# Shaping a minibinder against a 5'-deoxynucleotidase

The binder covers a largely helical surface of a 5'-deoxynucleotidase, where loops and helices from separate stretches of the chain bring charged and nonpolar side chains together. It is a 64-residue minibinder with three helices. Every structure and effect described here comes from computer prediction, and none has been confirmed by experiment.

Target sequence: MDEGILEWLHLKNVARAGWVRAGVESPESVAAHSWGMSLLALHLCPQHLDLAKVLSLCLVHDLPEVRVGDLTPHDDCSTKAQDERKAMEELAPQWLSLFDEYEASSTPEAEFVKQLDKLDMGLQAKVYQQEQGIDLDEFISSAKKRISESKLSSFLE

Starting binder: QLPRTPEEFKEYLRIKSYLLHRLLKDPSPEAKALYRALAEQYMADFRAYKAIGYIDDEDEYSFF

All substitutions are in the binder. Each mutant is made from, and compared with, the incumbent, meaning the best design so far.

## 1. D57S

D57S is expected to make no real difference to binding. In helix 3, the binder's D57 forms a salt bridge with target K145, while serine finds no lasting partner. Binder R47 picks up a salt bridge to target D135, which may offset the loss. The starting design remains the incumbent.

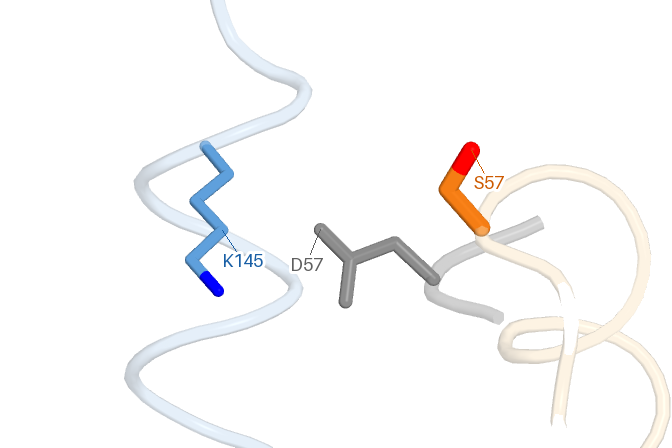
D57S beside target K145, with the old side chain in gray, the new one in orange and target residues in blue. Here and below, any dashes link polar atoms that lie close in one sampled model; the discussion ignores those that don't recur across predictions.

## 2. A39W, E60T and F64N

Combining A39W, E60T and F64N is expected to hurt badly, and the mutant is dropped. The binder's A39, in helix 2, grazes target residues V20 to G23. Its E60 sits near the like-charged target E138, and its terminal F64 rests on target G18, W19, M121 and F139.

The mutant cannot be placed reliably on the target. Crowding by tryptophan and the loss of a nonpolar terminal side chain are both plausible causes, but this comparison cannot separate them.

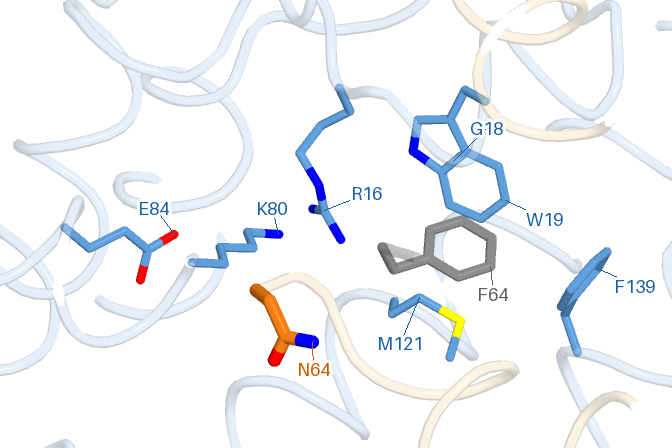
F64N laid onto the earlier pose, with target residues including G18, W19, M121 and F139.

## 3. D57L

With D57L, expected binding stays about level. Leucine gives up the salt bridge to target K145 and makes no consistent contact in return. Since serine is tolerated too, the bridge appears dispensable. The incumbent keeps D57.

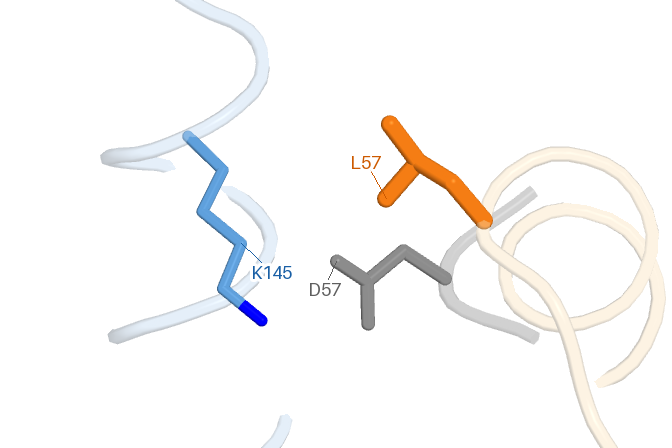
D57L shown with target K145.

## 4. S17A, Y18F and R36Q

The mutant carrying S17A, Y18F and R36Q is expected to be a weaker binder and is set aside. In helix 1, alanine removes the hydrogen bond from binder S17 to target R21, while F18 extends tyrosine's contact with target P73 to L71 and T72. In helix 2, Q36 trades a salt bridge with target E25 for a hydrogen bond to the target's G23 backbone. The lost polar pairings may outweigh the added packing, though no single substitution can be blamed.

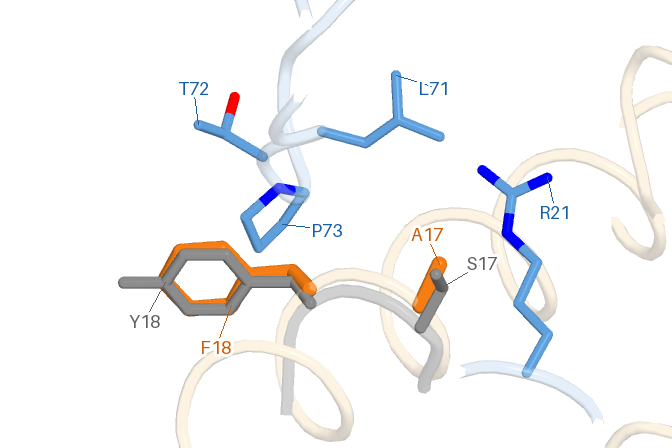
Y18F and S17A with target R21, L71, T72 and P73.

## 5. R47E

Reversing a helix 2 charge with R47E is expected to hurt. The binder's arginine pairs with target E138, whereas glutamate has no stable partner, and the binder settles into a different pose. An acid facing this acidic part of the target probably replaces attraction with repulsion. R47 stays.

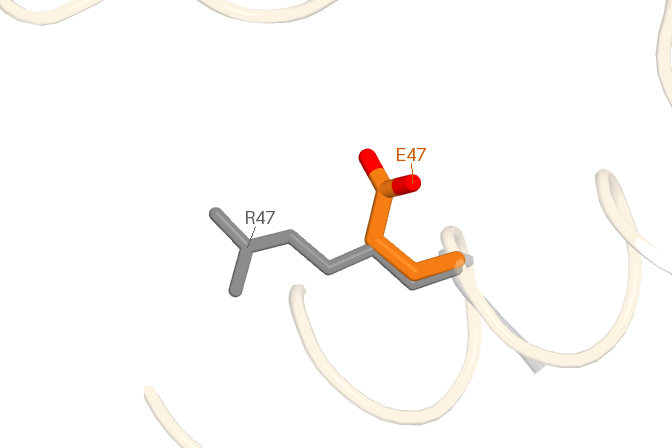
R47E with the old binder laid onto the new pose, where no target residue is close enough to be drawn.

## 6. L24F

L24F is expected to give a stronger binder. Leucine at this helix 1 position lies against target P27, and phenylalanine reaches target A15 and V20 as well. The larger ring seems to cover this nonpolar patch more fully.

Elsewhere, binder F46 and R47 gain contacts with target E138 and D135, respectively, while binder Y35 loses its hydrogen bond to the target's V24 backbone. The mutant becomes the incumbent.

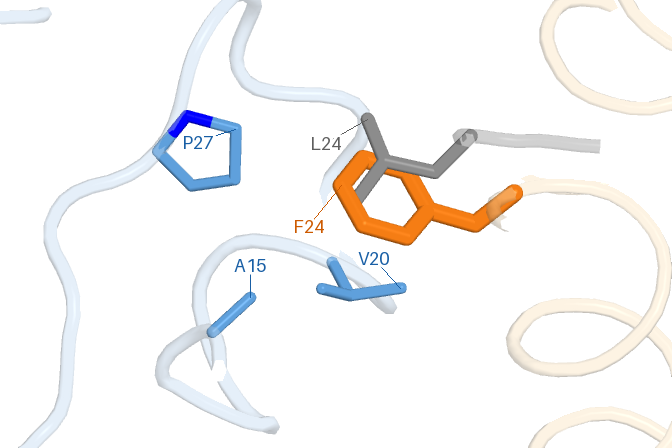
L24F with target A15, V20 and P27.

## 7. H21M

No appreciable change in binding is expected from H21M. Methionine preserves this helix 1 position's contacts with target A17 and V20 but loses the one with target R21. Either side chain apparently covers the nonpolar surface adequately, and H21 is retained.

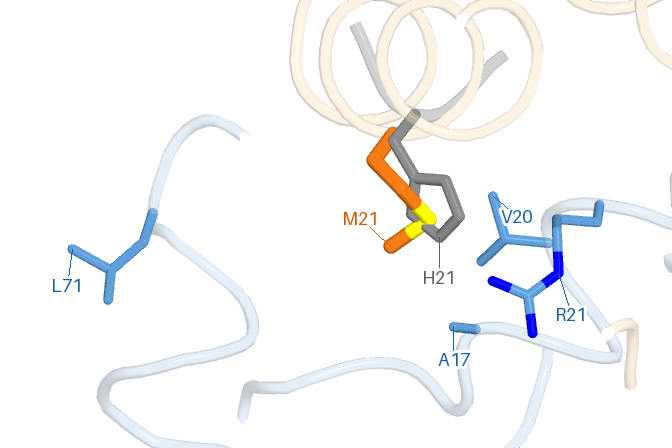
H21M with target A17, V20, R21 and L71.

## 8. K25R, Y35W and Y61D

Together, K25R, Y35W and Y61D are expected to help. In helix 1, R25 forms a salt bridge with target D70, where lysine had no regular partner. In helix 2, W35 keeps tyrosine's hydrogen bond to the target's V20 backbone and lies along target G23, V24 and E25.

In helix 3, Y61 hydrogen-bonds to target K118 and leans on both K118 and R146. Aspartate forms salt bridges with this basic pair, although binder E58 loses its own bridge to R146. Each substitution makes chemical sense, but the credit belongs to the set, and all three enter the incumbent.

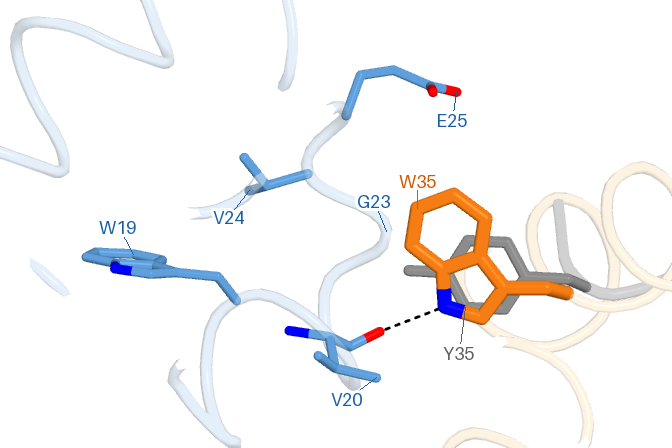
Y35W with target W19, V20, G23, V24 and E25.

## 9. R14L, I15Y and Y18W

Changing helix 1 by R14L, I15Y and Y18W leaves expected binding much the same. The binder's L14 meets target C77, where arginine only brushed target P73 and D75. Binder positions 15 and 18 both lose their contact with P73, and W18 merely skims target D70. This edge of the interface seems permissive, although opposing effects could be cancelling. None of the three is kept.

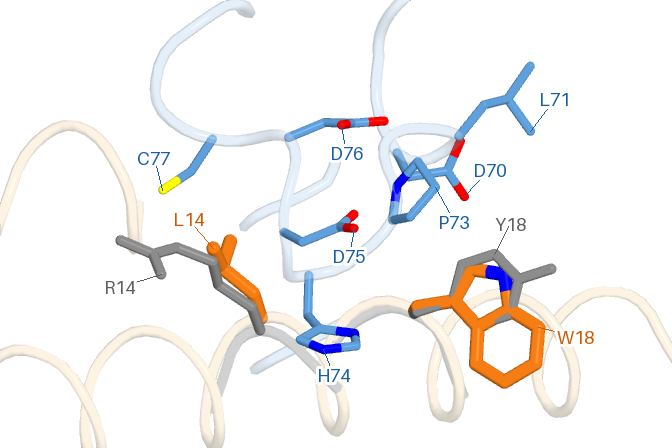
Y18W and R14L beside the target stretch from D70 to C77.

## 10. A39H

A39H alone is expected to make a far weaker binder. Alanine sits just against target V20, R21, A22 and G23, and with histidine no dependable pose emerges. The light contact probably reflects a tight space where helix 2 approaches the target, with room for little beyond a methyl group. That would also fit the earlier mutant containing A39W. Alanine stays.

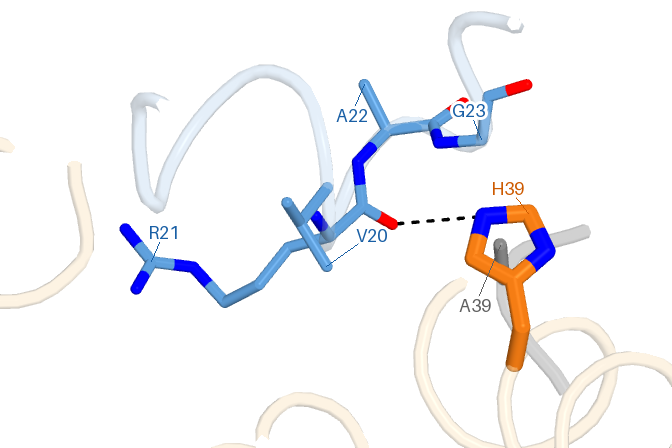
A39H with target V20, R21, A22 and G23.

## 11. S62N

The expected effect of S62N is negligible. Serine and asparagine at this helix 3 position both make only glancing contact with target R21. New contacts elsewhere, including binder M43 against target F139, bring no clear gain, so the incumbent is unchanged.

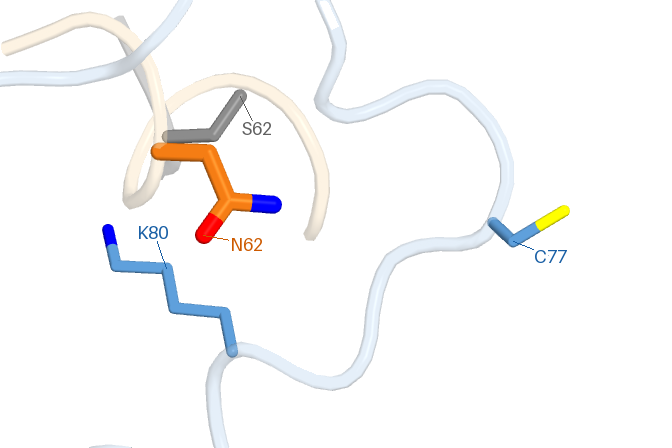
S62N shown with target C77 and K80.

## 12. I15V

I15V is expected neither to help nor to hurt. Valine touches target P73 just as isoleucine does, so the extra carbon appears to add little at this helix 1 position. I15 is kept.

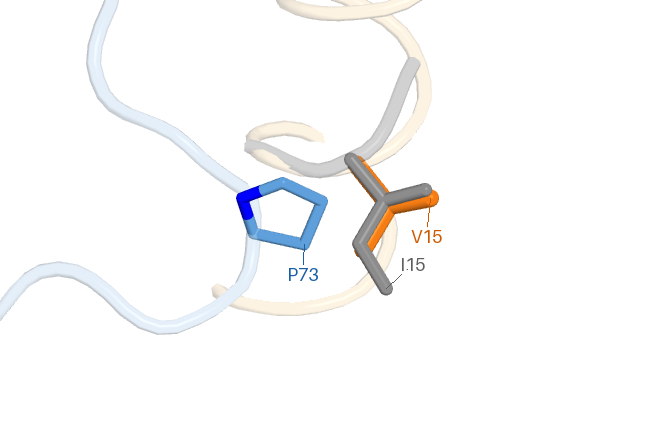
I15V with target P73.

## 13. D61L

D61L is expected to hurt severely. The binder's aspartate bridges target K118 and R146, and with leucine the complex has no trustworthy pose. Leucine offers these charges neither a counter-charge nor the hydrogen bond that the original tyrosine supplied, which suggests that they need a polar partner. This supports keeping D61, without showing how much it contributed to the earlier triple mutant's gain.

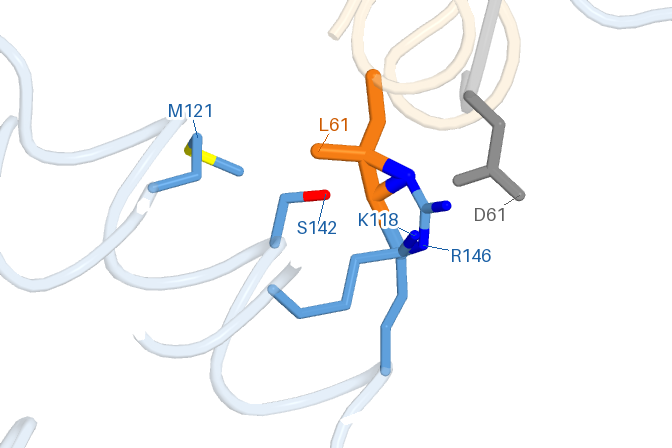
D61L with target K118, M121, S142 and R146.

## 14. D57L

On the current incumbent, D57L is again expected to bind about as well as its parent. This time leucine lies against target K145 and R146, while the salt bridges from binder positions 57 and 60 to K145 both disappear. Nonpolar contact with the long side chains may compensate. Nearby acids can thus differ sharply: position 57 accepts leucine, whereas position 61 does not. The substitution is not adopted.

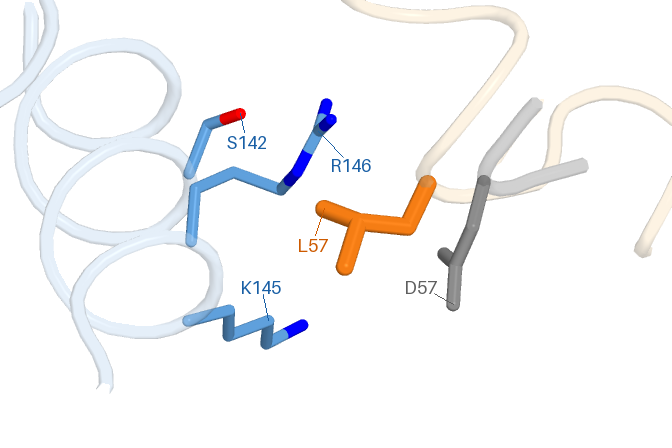
D57L with target S142, K145 and R146.

## 15. R25A, A39L and E60N

A much weaker binder is expected from R25A, A39L and E60N, and the incumbent stands. The substitutions remove binder R25's salt bridge to target D70 and binder E60's to target K145, though E60 also lies near the like-charged target E138. They also put a larger side chain beside target V20 to G23. The resulting pose is too uncertain to interpret. Given A39H, crowding at position 39 is the leading suspect, but the lost bridges may contribute.

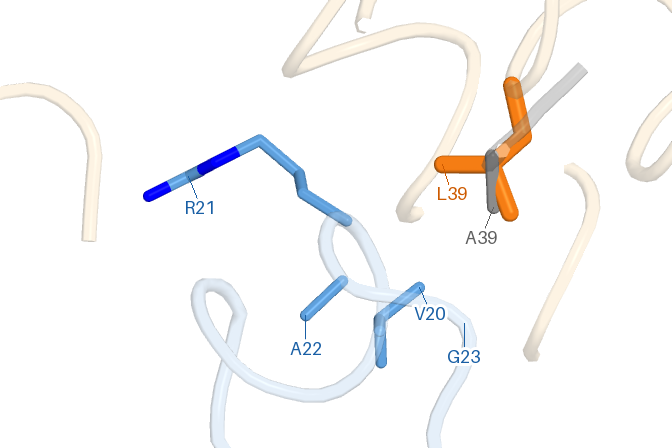
A39L with target V20, R21, A22 and G23.

## 16. F64L

At the binder's C-terminus, F64L is expected to help. Phenylalanine in the incumbent contacts target E138, F139 and S142. Leucine keeps the first two, and its backbone hydrogen-bonds to target R21. Binder Y18 and M43 also gain contacts with target L71 and F139, respectively, and binder E60 hydrogen-bonds to target S142.

A smaller nonpolar side chain may let the tail seat better. Similar contacts appear with the neutral S62N, however, so they do not fully explain the gain. L64 joins the incumbent.

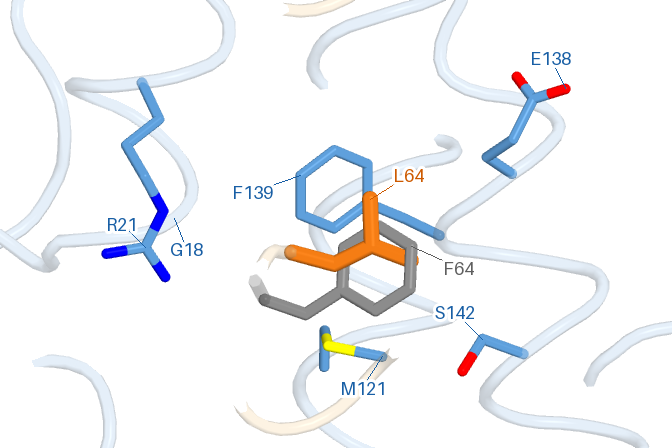
F64L with target G18, R21, M121, E138, F139 and S142.

## 17. L64D

L64D is expected to be a far weaker binder. Aspartate touches target M121 and forms a salt bridge with target R146, but gives up leucine's contacts with target E138 and F139 and the backbone hydrogen bond to target R21. The new bridge apparently cannot repay the cost of putting a charge into a partly nonpolar site near an acid. L64 is retained.

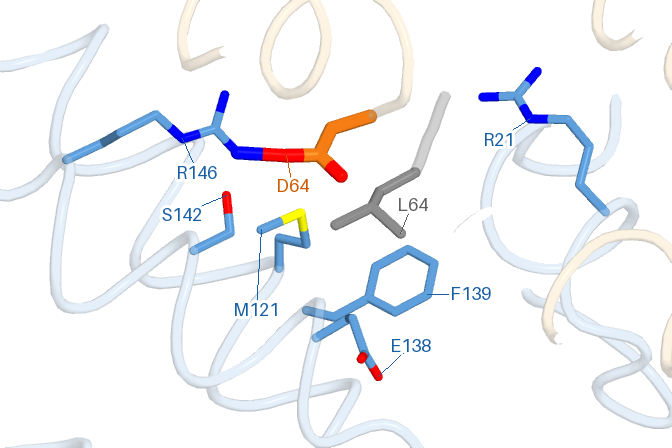
L64D with target R21, M121, E138, F139, S142 and R146.

## The resulting design

The best design is mutant 16, which carries L24F, K25R, Y35W, Y61D and F64L. It is expected to be a far stronger binder than the starting design, and its interface is predicted with confidence.

Final binder: QLPRTPEEFKEYLRIKSYLLHRLFRDPSPEAKALWRALAEQYMADFRAYKAIGYIDDEDEDSFL

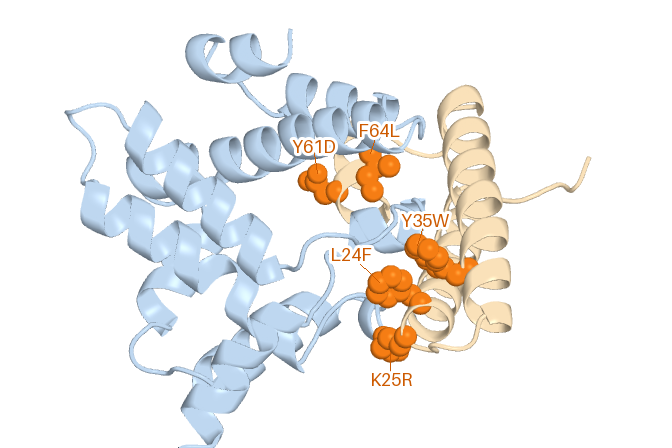
The whole final complex, with the target in pale blue, the binder in pale orange and side chains that differ from the start as orange spheres.

## What this target wants from a binder

The predictions favor close, well-sized packing around target A15 to P27. Phenylalanine at binder position 24 covers target A15, V20 and P27, while position 39 is best left as alanine. Binder W35 fits along target G23 to E25, though it was introduced only in combination. At binder position 64, a nonpolar side chain suits the surface by target F139, with leucine preferred to phenylalanine.

They also favor matched charges in particular places: an acid at binder position 61 for target K118 and R146, and arginine at 47 for target D135 and the neighboring E138. Binder S17 and R36, which pair with target R21 and E25, are sensible to keep, although neither was tested alone. Binder R25 is less certain, since its bridge to target D70 is absent from the final model.

Binder positions 15, 21, 57 and 62 tolerate the single substitutions tried, and 14 and 18 appear flexible too. The changes to avoid, on these predictions, are bulk at 39, an acid at 47 or 64, and a purely nonpolar side chain at 61.